The target was a flavin reductase like domain-containing protein from Corynebacterium: MSGRLVAMSSPEPDTVATRFRTAFRRHPTGVALITAHVSDQDVGLTVSSLASLSVDPLAVSFSLSKPGGSAGAILAAESYLIHFLSEDQAGIAYEFSRYEGRRFTPDQQWTRASRGEPLLPDALAVMRAHTIDTLQVGDATLIAAEVTDVTRGADGQSEAPACADVAAPSPLMFRSHQFYRFPTGQPPL

The starting design was a minibinder of 67 residues: SDEEHRIVNEAVKRDAEMRREFVQFFNGYMQYLEDTGGDDPELEREFDRQHEDLARRYRERLRELDQ

Folding the sequences together gives this model.
């Protein structure tokens, strides 16, 4: 009998690259929006790679997967704002994920931080940062950034405390190429 | 249009059900990007039509919330 075994579920090839993508697909992250004002232009992009790096100095890390466009502008900026997005901001996340999405429009309720950076005052937290160092890996750039200010949004001009969890909407989460809210009504394990 | 985008953004901020529906639409778009890299103009137009349909339905539902 020269019959074929029936494939059971996933026909994707079993390679290191496939396993890498599968593992990261299953790893949940938050969603951050990085904005800057560079050469009289507003630029922005979303990242799911933001991580705390150090508390002395205050630093974060993130990666940018392509060198041009908004990514290139962020790398050239003297400073930028890092917004932790909530579920209420999924509309803005959608527009910044599209090639021809609408960005920095009045209906998105942008304000300005003290150095001219576009600011979403309703984000869960907003951090001002600048690049300390970068590392190039293929087309991607890993960035280490020092955090110089943390604001809660509405004021945009002060060193307000980080956003309070008590009244805040749930964080916007990303997993398996899909967006979710954090289930704040669930008990902790 | 600008008005359609405003309506969708308002709905997402104000209402959990409309937000869930929008995120399902958004996740469909993210799947399309993963599958194709965004290189299909007909699918882009279809997603634009779906966004317009959401905005139309959300406009009515927001007016009901305002009553």
């Amino acid at each position: 009998m020269s019959g074929r075994l029936v494939a059971m579920s996933s026909p994707e090839p079993d390679t290191v690259a496939t396993r890498f993508r599968t593992a990261f697909r299953r790893h949940p992250t938050g969603v951050a929006l990085i904005t800057a004002h560079v050469s009289d232009q507003d630029v922005g992009l979303t990242v799911s790679s933001l991580a705390s790096l150090s508390v002395d100095p205050l630093a974060v890390s993130f990666s940018l997967s392509k060198p041009g466009g908004s990514a290139g502008a962020i790398l050239a900026a003297e400073s930028y704002l890092i917004h932790f997005l909530s579920e209420d901001q999924a509309g803005i996340a959608y527009e910044f994920s599209r090639y021809e999405g609408r960005r920095f429009t009045p209906d998105q309720q942008w304000t300005r931080a003290s150095r001219g950076e576009p600011l979403l005052p309703d984000a869960l937290a907003v951090m001002r940062a600048h690049t300390i160092d970068t590392l190039q890996v293929g087309d991607a750039t890993l960035i280490a950034a020092e955090v110089t200010d943390v604001t809660r949004g509405a004021d945009g001009q002060s060193e307000a405390p980080a956003c309070a969890d008590v009244a805040a909407p749930s964080p916007l989460m990303f997993r398996s190429h899909q967006f979710y809210r954090f289930p704040t009504g669930q008990p902790p394990l | 249009s600008d008005e359609e985008h405003r309506i969708v953004n308002e709905a997402v901020k104000r209402d959990a059900e409309m937000r869930r529906e929008f995120v399902q639409f958004f996740n469909g778009y993210m799947q399309y990007l993963e599958d194709t890299g965004g290189d299909d103009p007909e699918l882009e137009r279809e997603f634009d039509r779906q966004h317009e349909d959401l905005a139309r339905r959300y406009r009515e539902r927001l007016r009901e919330l305002d009553q």

The site centered on a target helix carrying A90, G91, A93, Y94 and S97. Binder helix 2 lay against it through F22, F25, F26 and Y29. Helix 1 reached a polar patch formed by target D88, E95, R102 and D107, while helix 3 placed H51 against target Y94 and paired E44 and D48 with target R98.

All structures and binding changes described here were predicted by computation, and none was measured. Each mutant was compared with the parent sequence, meaning the best design up to that point.

## Mutant 1: F22Q, F26V, H51L

With F22Q, F26V and H51L together, the modelled interaction got much weaker. Binder F22 had covered target A90, G91 and Y94, F26 had rested on target A93, Y94, S97 and F179, and H51 had also touched Y94. The mutant could not be placed reliably on the target. Replacing both phenylalanines with a polar and a smaller side chain probably stripped away central packing, although the substitutions were not tested separately.

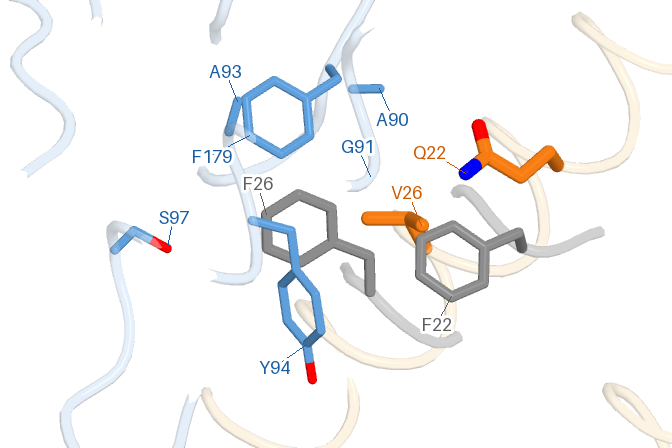
Binder F26V and F22Q, with old side chains in gray, new ones in orange, and target residues including A90, Y94 and F179 in blue. Each close-up shows one of several predicted models, with close polar atoms joined by dashes; the discussion ignores those that don't recur across predictions.

## Mutant 2: V12R

V12R came out far behind in the prediction. On binder helix 1, valine had sat against target D88. An arginine might look like a natural partner for that aspartate, but no dependable binding arrangement emerged. One plausible reading is that the space suited a compact side chain and could not accommodate a long one.

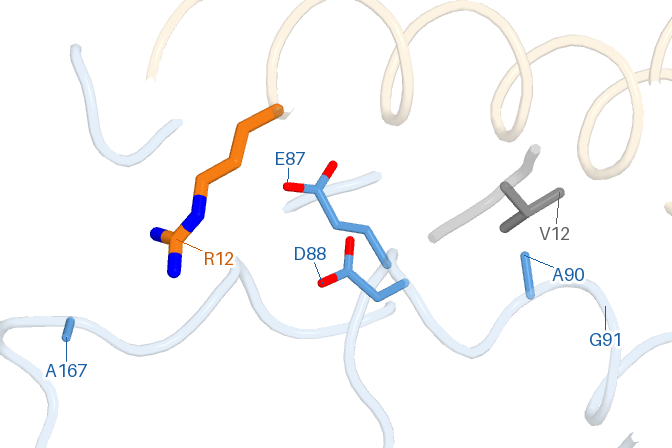
V12R overlaid on the parent's pose, near target E87, D88 and G91.

## Mutant 3: F26Y

F26Y was expected to enhance affinity greatly. The tyrosine on binder helix 2 kept the ring's contacts with target A93 and Y94, exchanged F179 for V31 and L172, and formed a hydrogen bond to S97. Its hydroxyl apparently suited a largely nonpolar pocket with a serine at the edge.

The binder also shifted, so the hydrogen bond may not explain the whole gain. Binder V23 moved from target F179 to E87 and L172, and H5 gained packing against target E95. Binder R19 lost its salt bridge to target E87, and N27 its backbone hydrogen bond to target Q178. This mutant became the parent sequence.

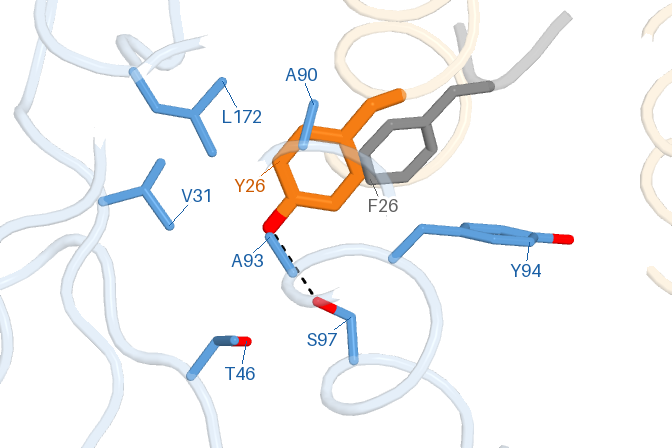
F26Y among target V31, A93, Y94, S97 and L172.

## Mutant 4: Y29D

The modelled interaction became far weaker with Y29D. Binder Y29, about a turn beyond Y26, had lain across target Y94, S97 and R98. Aspartate could in principle pair with the arginine, but the prediction gave no trustworthy complex. A short carboxylate probably could not replace the ring's broad surface.

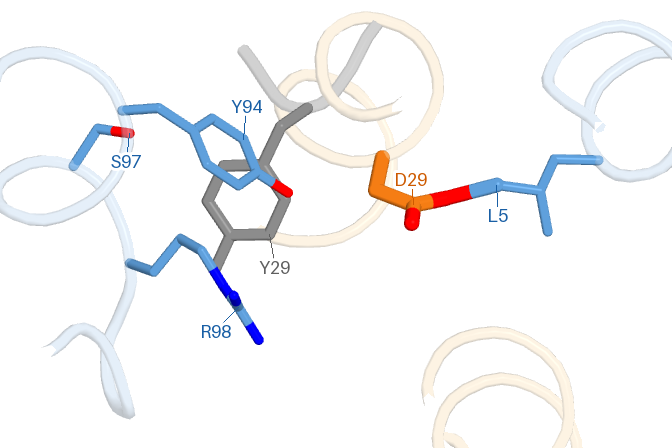
Y29D beside target Y94, S97 and R98.

## Mutant 5: F22R, M30F, D35L

Combining F22R, M30F and D35L left the design far behind in the prediction. Along binder helix 2, F22 had covered target A90, G91 and Y94, M30 had touched target F174, and D35 had made a salt bridge to target R25 and a hydrogen bond to Y180. The new contacts could not be established. Putting charge on a nonpolar patch, adding bulk and removing an ion pair could each have contributed.

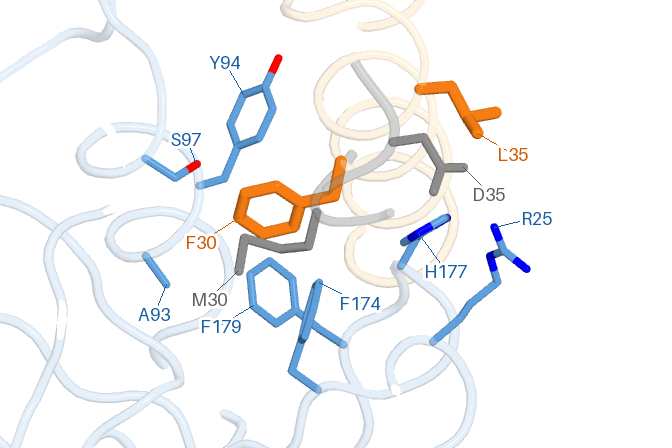
M30F and D35L with target R25, F174, H177 and F179.

## Mutant 6: V23D, G37A, F47G

V23D, G37A and F47G were together expected to reduce affinity sharply, and the binder's position became uncertain. Binder V23 had touched target E87 and L172, so aspartate there risked charge repulsion. Loop residue G37 had made a backbone hydrogen bond to target K66, which may have depended on glycine's flexibility. Binder F47 had only grazed target Y94, but glycine could have destabilized helix 3.

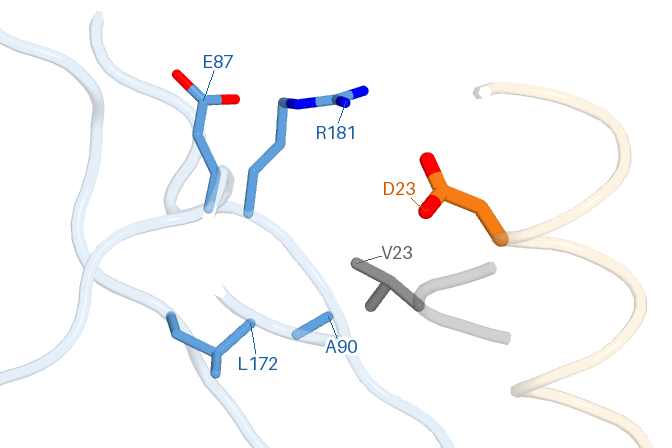
V23D near target E87, A90 and L172.

## Mutant 7: K13H

K13H made the modelled interaction much weaker. The lysine on binder helix 1 had donated a hydrogen bond to target Q109, and the mutant had no well-defined placement. Histidine is shorter and mostly neutral, so lost reach or charge may have mattered, though that contact hardly explains so large a drop.

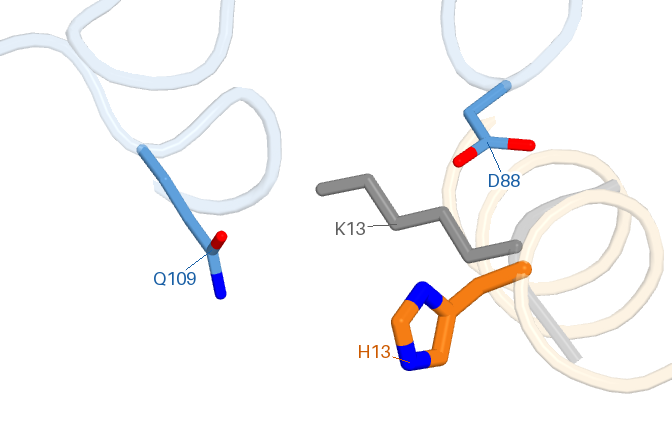
K13H superimposed on the parent's pose, with target D88 and Q109.

## Mutant 8: R19D, L33A, D35E

The prediction put the mutant carrying R19D, L33A and D35E far behind. Binder R19 had lain against target E87 and D88, forming a salt bridge with the latter. Reversing its charge beside those acids was a likely problem. However, L33A also shortened a side chain that had brushed target S97, and D35E lengthened the partner of target R25. No reliable complex was available to distinguish these effects.

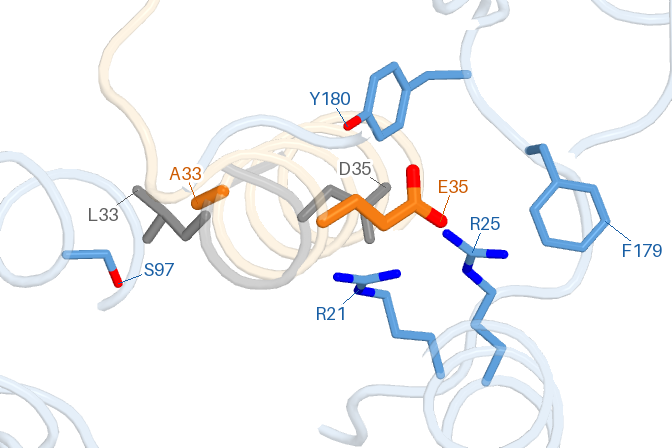
D35E and L33A overlaid on the parent's pose, with target R25, S97 and Y180.

## Mutant 9: N9R

N9R left the predicted affinity essentially unchanged. On binder helix 1, asparagine had formed hydrogen bonds to target E95 and D107. Arginine made salt bridges with the same residues and touched target G91, while binder H5 and Q24 picked up target Y94 and Q178, respectively. The cost of desolvating and ordering a long, charged side chain may have cancelled these gains. The substitution was not carried forward.

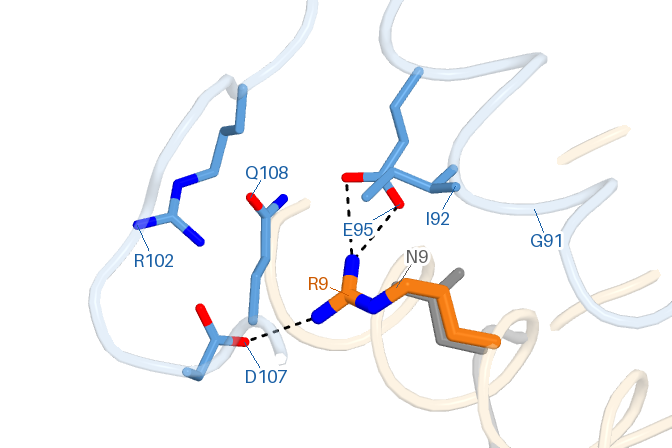
N9R with target G91, E95 and D107.

## Mutant 10: D2W

A large loss of affinity was predicted for D2W. Binder D2, at the start of helix 1, had only a glancing contact with target R102 in the parent sequence, and the mutant did not settle convincingly on the target. The contacts do not explain this well. Aspartate often stabilizes a helix's N-terminus, which offers one possible reason.

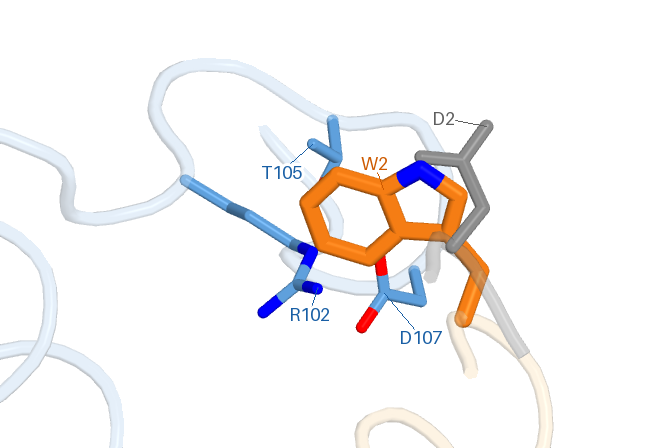
D2W near target R102, T105 and D107.

## Mutant 11: N9F, M30N, E34L

The modelled interaction weakened greatly with N9F, M30N and E34L. Binder N9 had hydrogen bonded to target E95 and D107, which a phenylalanine side chain cannot do. Binder M30 and E34 had both leaned on target F174. The mutant's geometry was unresolved, but it plausibly suffered from a nonpolar ring facing acids and from a small amide replacing methionine against an aromatic surface.

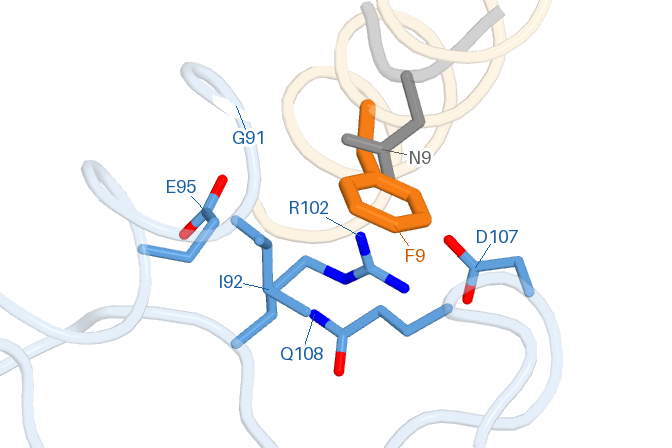
N9F beside target E95, R102 and D107.

## Mutant 12: R6K, F22S, Y26R

R6K, F22S and Y26R came out far behind in the prediction, without a credible bound structure. Binder R6 had rested against target D107, while F22 and Y26 had covered the target helix around A90, A93 and Y94. Losing both rings, along with the tyrosine hydroxyl that bonded to target S97, seemed the likeliest cause, but the conservative R6K could not be cleared.

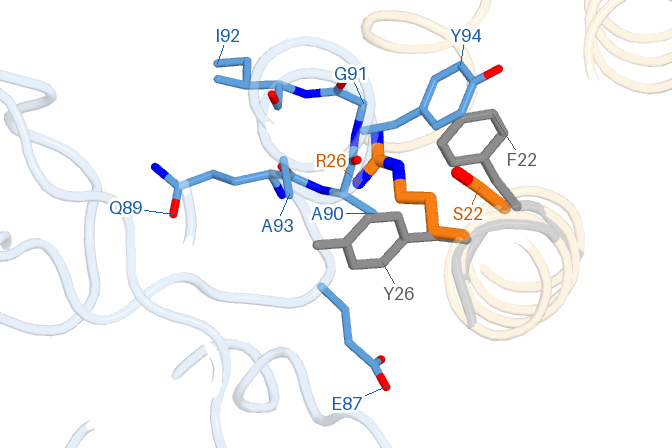
Y26R and F22S laid over the parent's pose, with target A90, G91, A93 and Y94.

## Mutant 13: V12S, R19D, Q31L

Affinity was expected to fall steeply with V12S, R19D and Q31L. Binder V12 and R19 had both contacted target D88, and Q31 had fitted against target R25, F174 and Y180. No new contacts could be assigned with confidence. As in mutant 8, R19D may have introduced repulsion from target E87 and D88, though it again came with other substitutions.

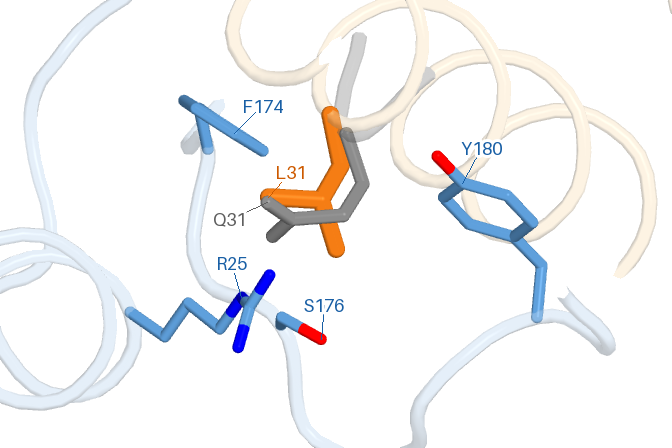
Q31L superimposed on the parent's pose, among target R25, F174 and Y180.

## Mutant 14: R6S

R6S alone produced a much weaker modelled interaction. The arginine on binder helix 1 had lain against target D107 without an assigned salt bridge. The mutant's placement was uncertain, but serine probably lacked the reach to keep that contact, and it also removed positive charge near an acidic patch.

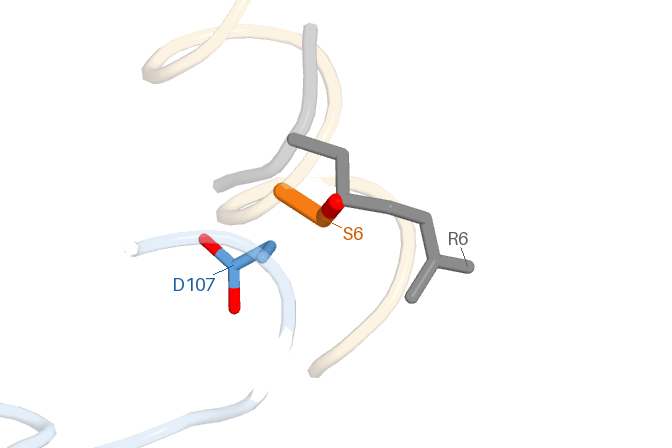
R6S next to target D107.

## Mutant 15: G28Y

G28Y fell far behind the parent sequence in the prediction. The glycine on binder helix 2 had only skimmed target Y180. Replacing a helical glycine often helps stability, yet tyrosine yielded no reliable complex. There may have been too little room for a ring, although the contacts did not establish a clash.

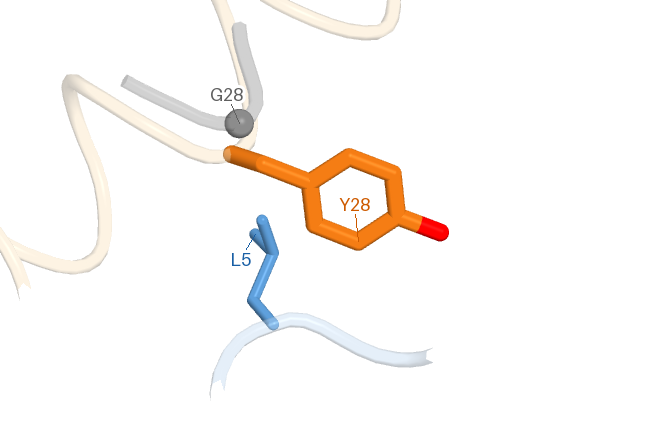
G28Y shown with target L5.

## Mutant 16: N27E, Q50I, H51F

With N27E, Q50I and H51F, the modelled interaction got stronger. Binder N27 had touched target F174 and hydrogen bonded to the backbone of M173 and R175, whereas E27 only brushed these residues. On helix 3, Q50 had lacked a steady target contact, and I50 lightly touched target F182 and P188. F51 kept the contact that histidine had made with target Y94.

The binder shifted as well, bringing H5 against target Y94 and N9 against target G91. A more hydrophobic face on helix 3 may have outweighed the lost hydrogen bonds, but no substitution could be credited individually. All three were carried into the new parent sequence.

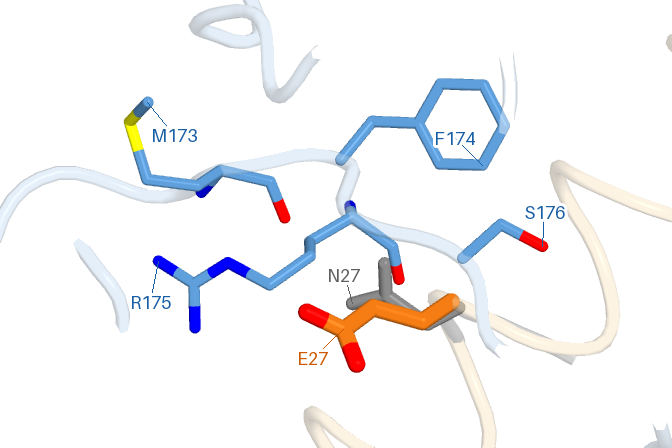
N27E alongside target M173, F174, R175 and S176.

## Mutant 17: D2N, R6M, Y32A

D2N, R6M and Y32A were expected to reduce affinity greatly, and no dependable complex was obtained. Binder D2 had grazed target R102, R6 had contacted target D107, and Y32 had made a backbone hydrogen bond to target Y180. Losing the arginine could have hurt, as it did in R6S. Alanine retains the backbone groups, so any effect of Y32A may have been indirect.

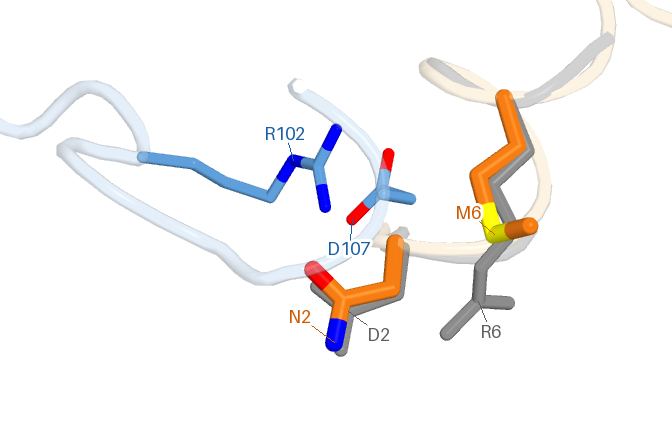
D2N and R6M overlaid on the parent's pose, with target R102 and D107.

## The resulting design

The best design was mutant 16, which carried F26Y, N27E, Q50I and H51F and came out far ahead of the start in the prediction: SDEEHRIVNEAVKRDAEMRREFVQFYEGYMQYLEDTGGDDPELEREFDRIFEDLARRYRERLRELDQ

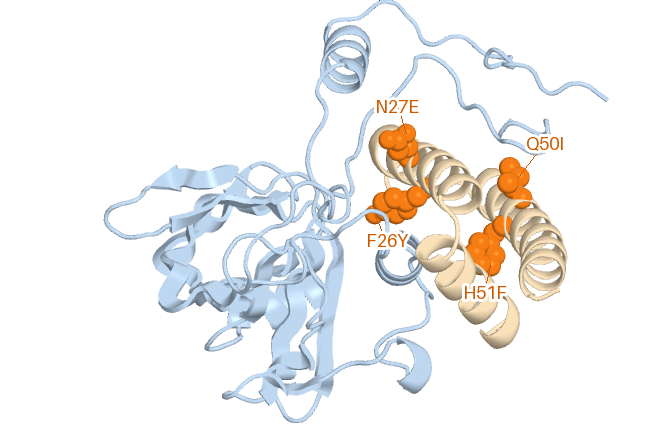
The whole final complex, with the target in pale blue, the binder in pale orange and side chains that differ from the start as orange spheres.

The predictions favored an aromatic binder face around target Y94, built from F22, F25, Y26, Y29 and F51. The clearest preference was for tyrosine at binder position 26, where it combined ring packing with a hydrogen bond to target S97. Nonpolar V23 and M30 extended this face toward target L172 and F174, while E27, I50 and F51 were favored as a set.

Around that center, the favored design matched charges. Binder R19 paired with target D88, D35 with target R25, D39 with target K66, and E44 and D48 with target R98, though none of these pairs was tested alone. On helix 1, the predictions favored keeping D2, a long basic R6, a compact V12 and K13, while position 9 accepted either asparagine or arginine.

The changes to avoid, on this computed evidence, were replacing the central rings with small or charged side chains, adding bulk at binder positions 2, 12 or 28, and probably placing acids opposite target E87 and D88. A light contact did not make a position safe to change, and new salt bridges did not guarantee better predicted affinity.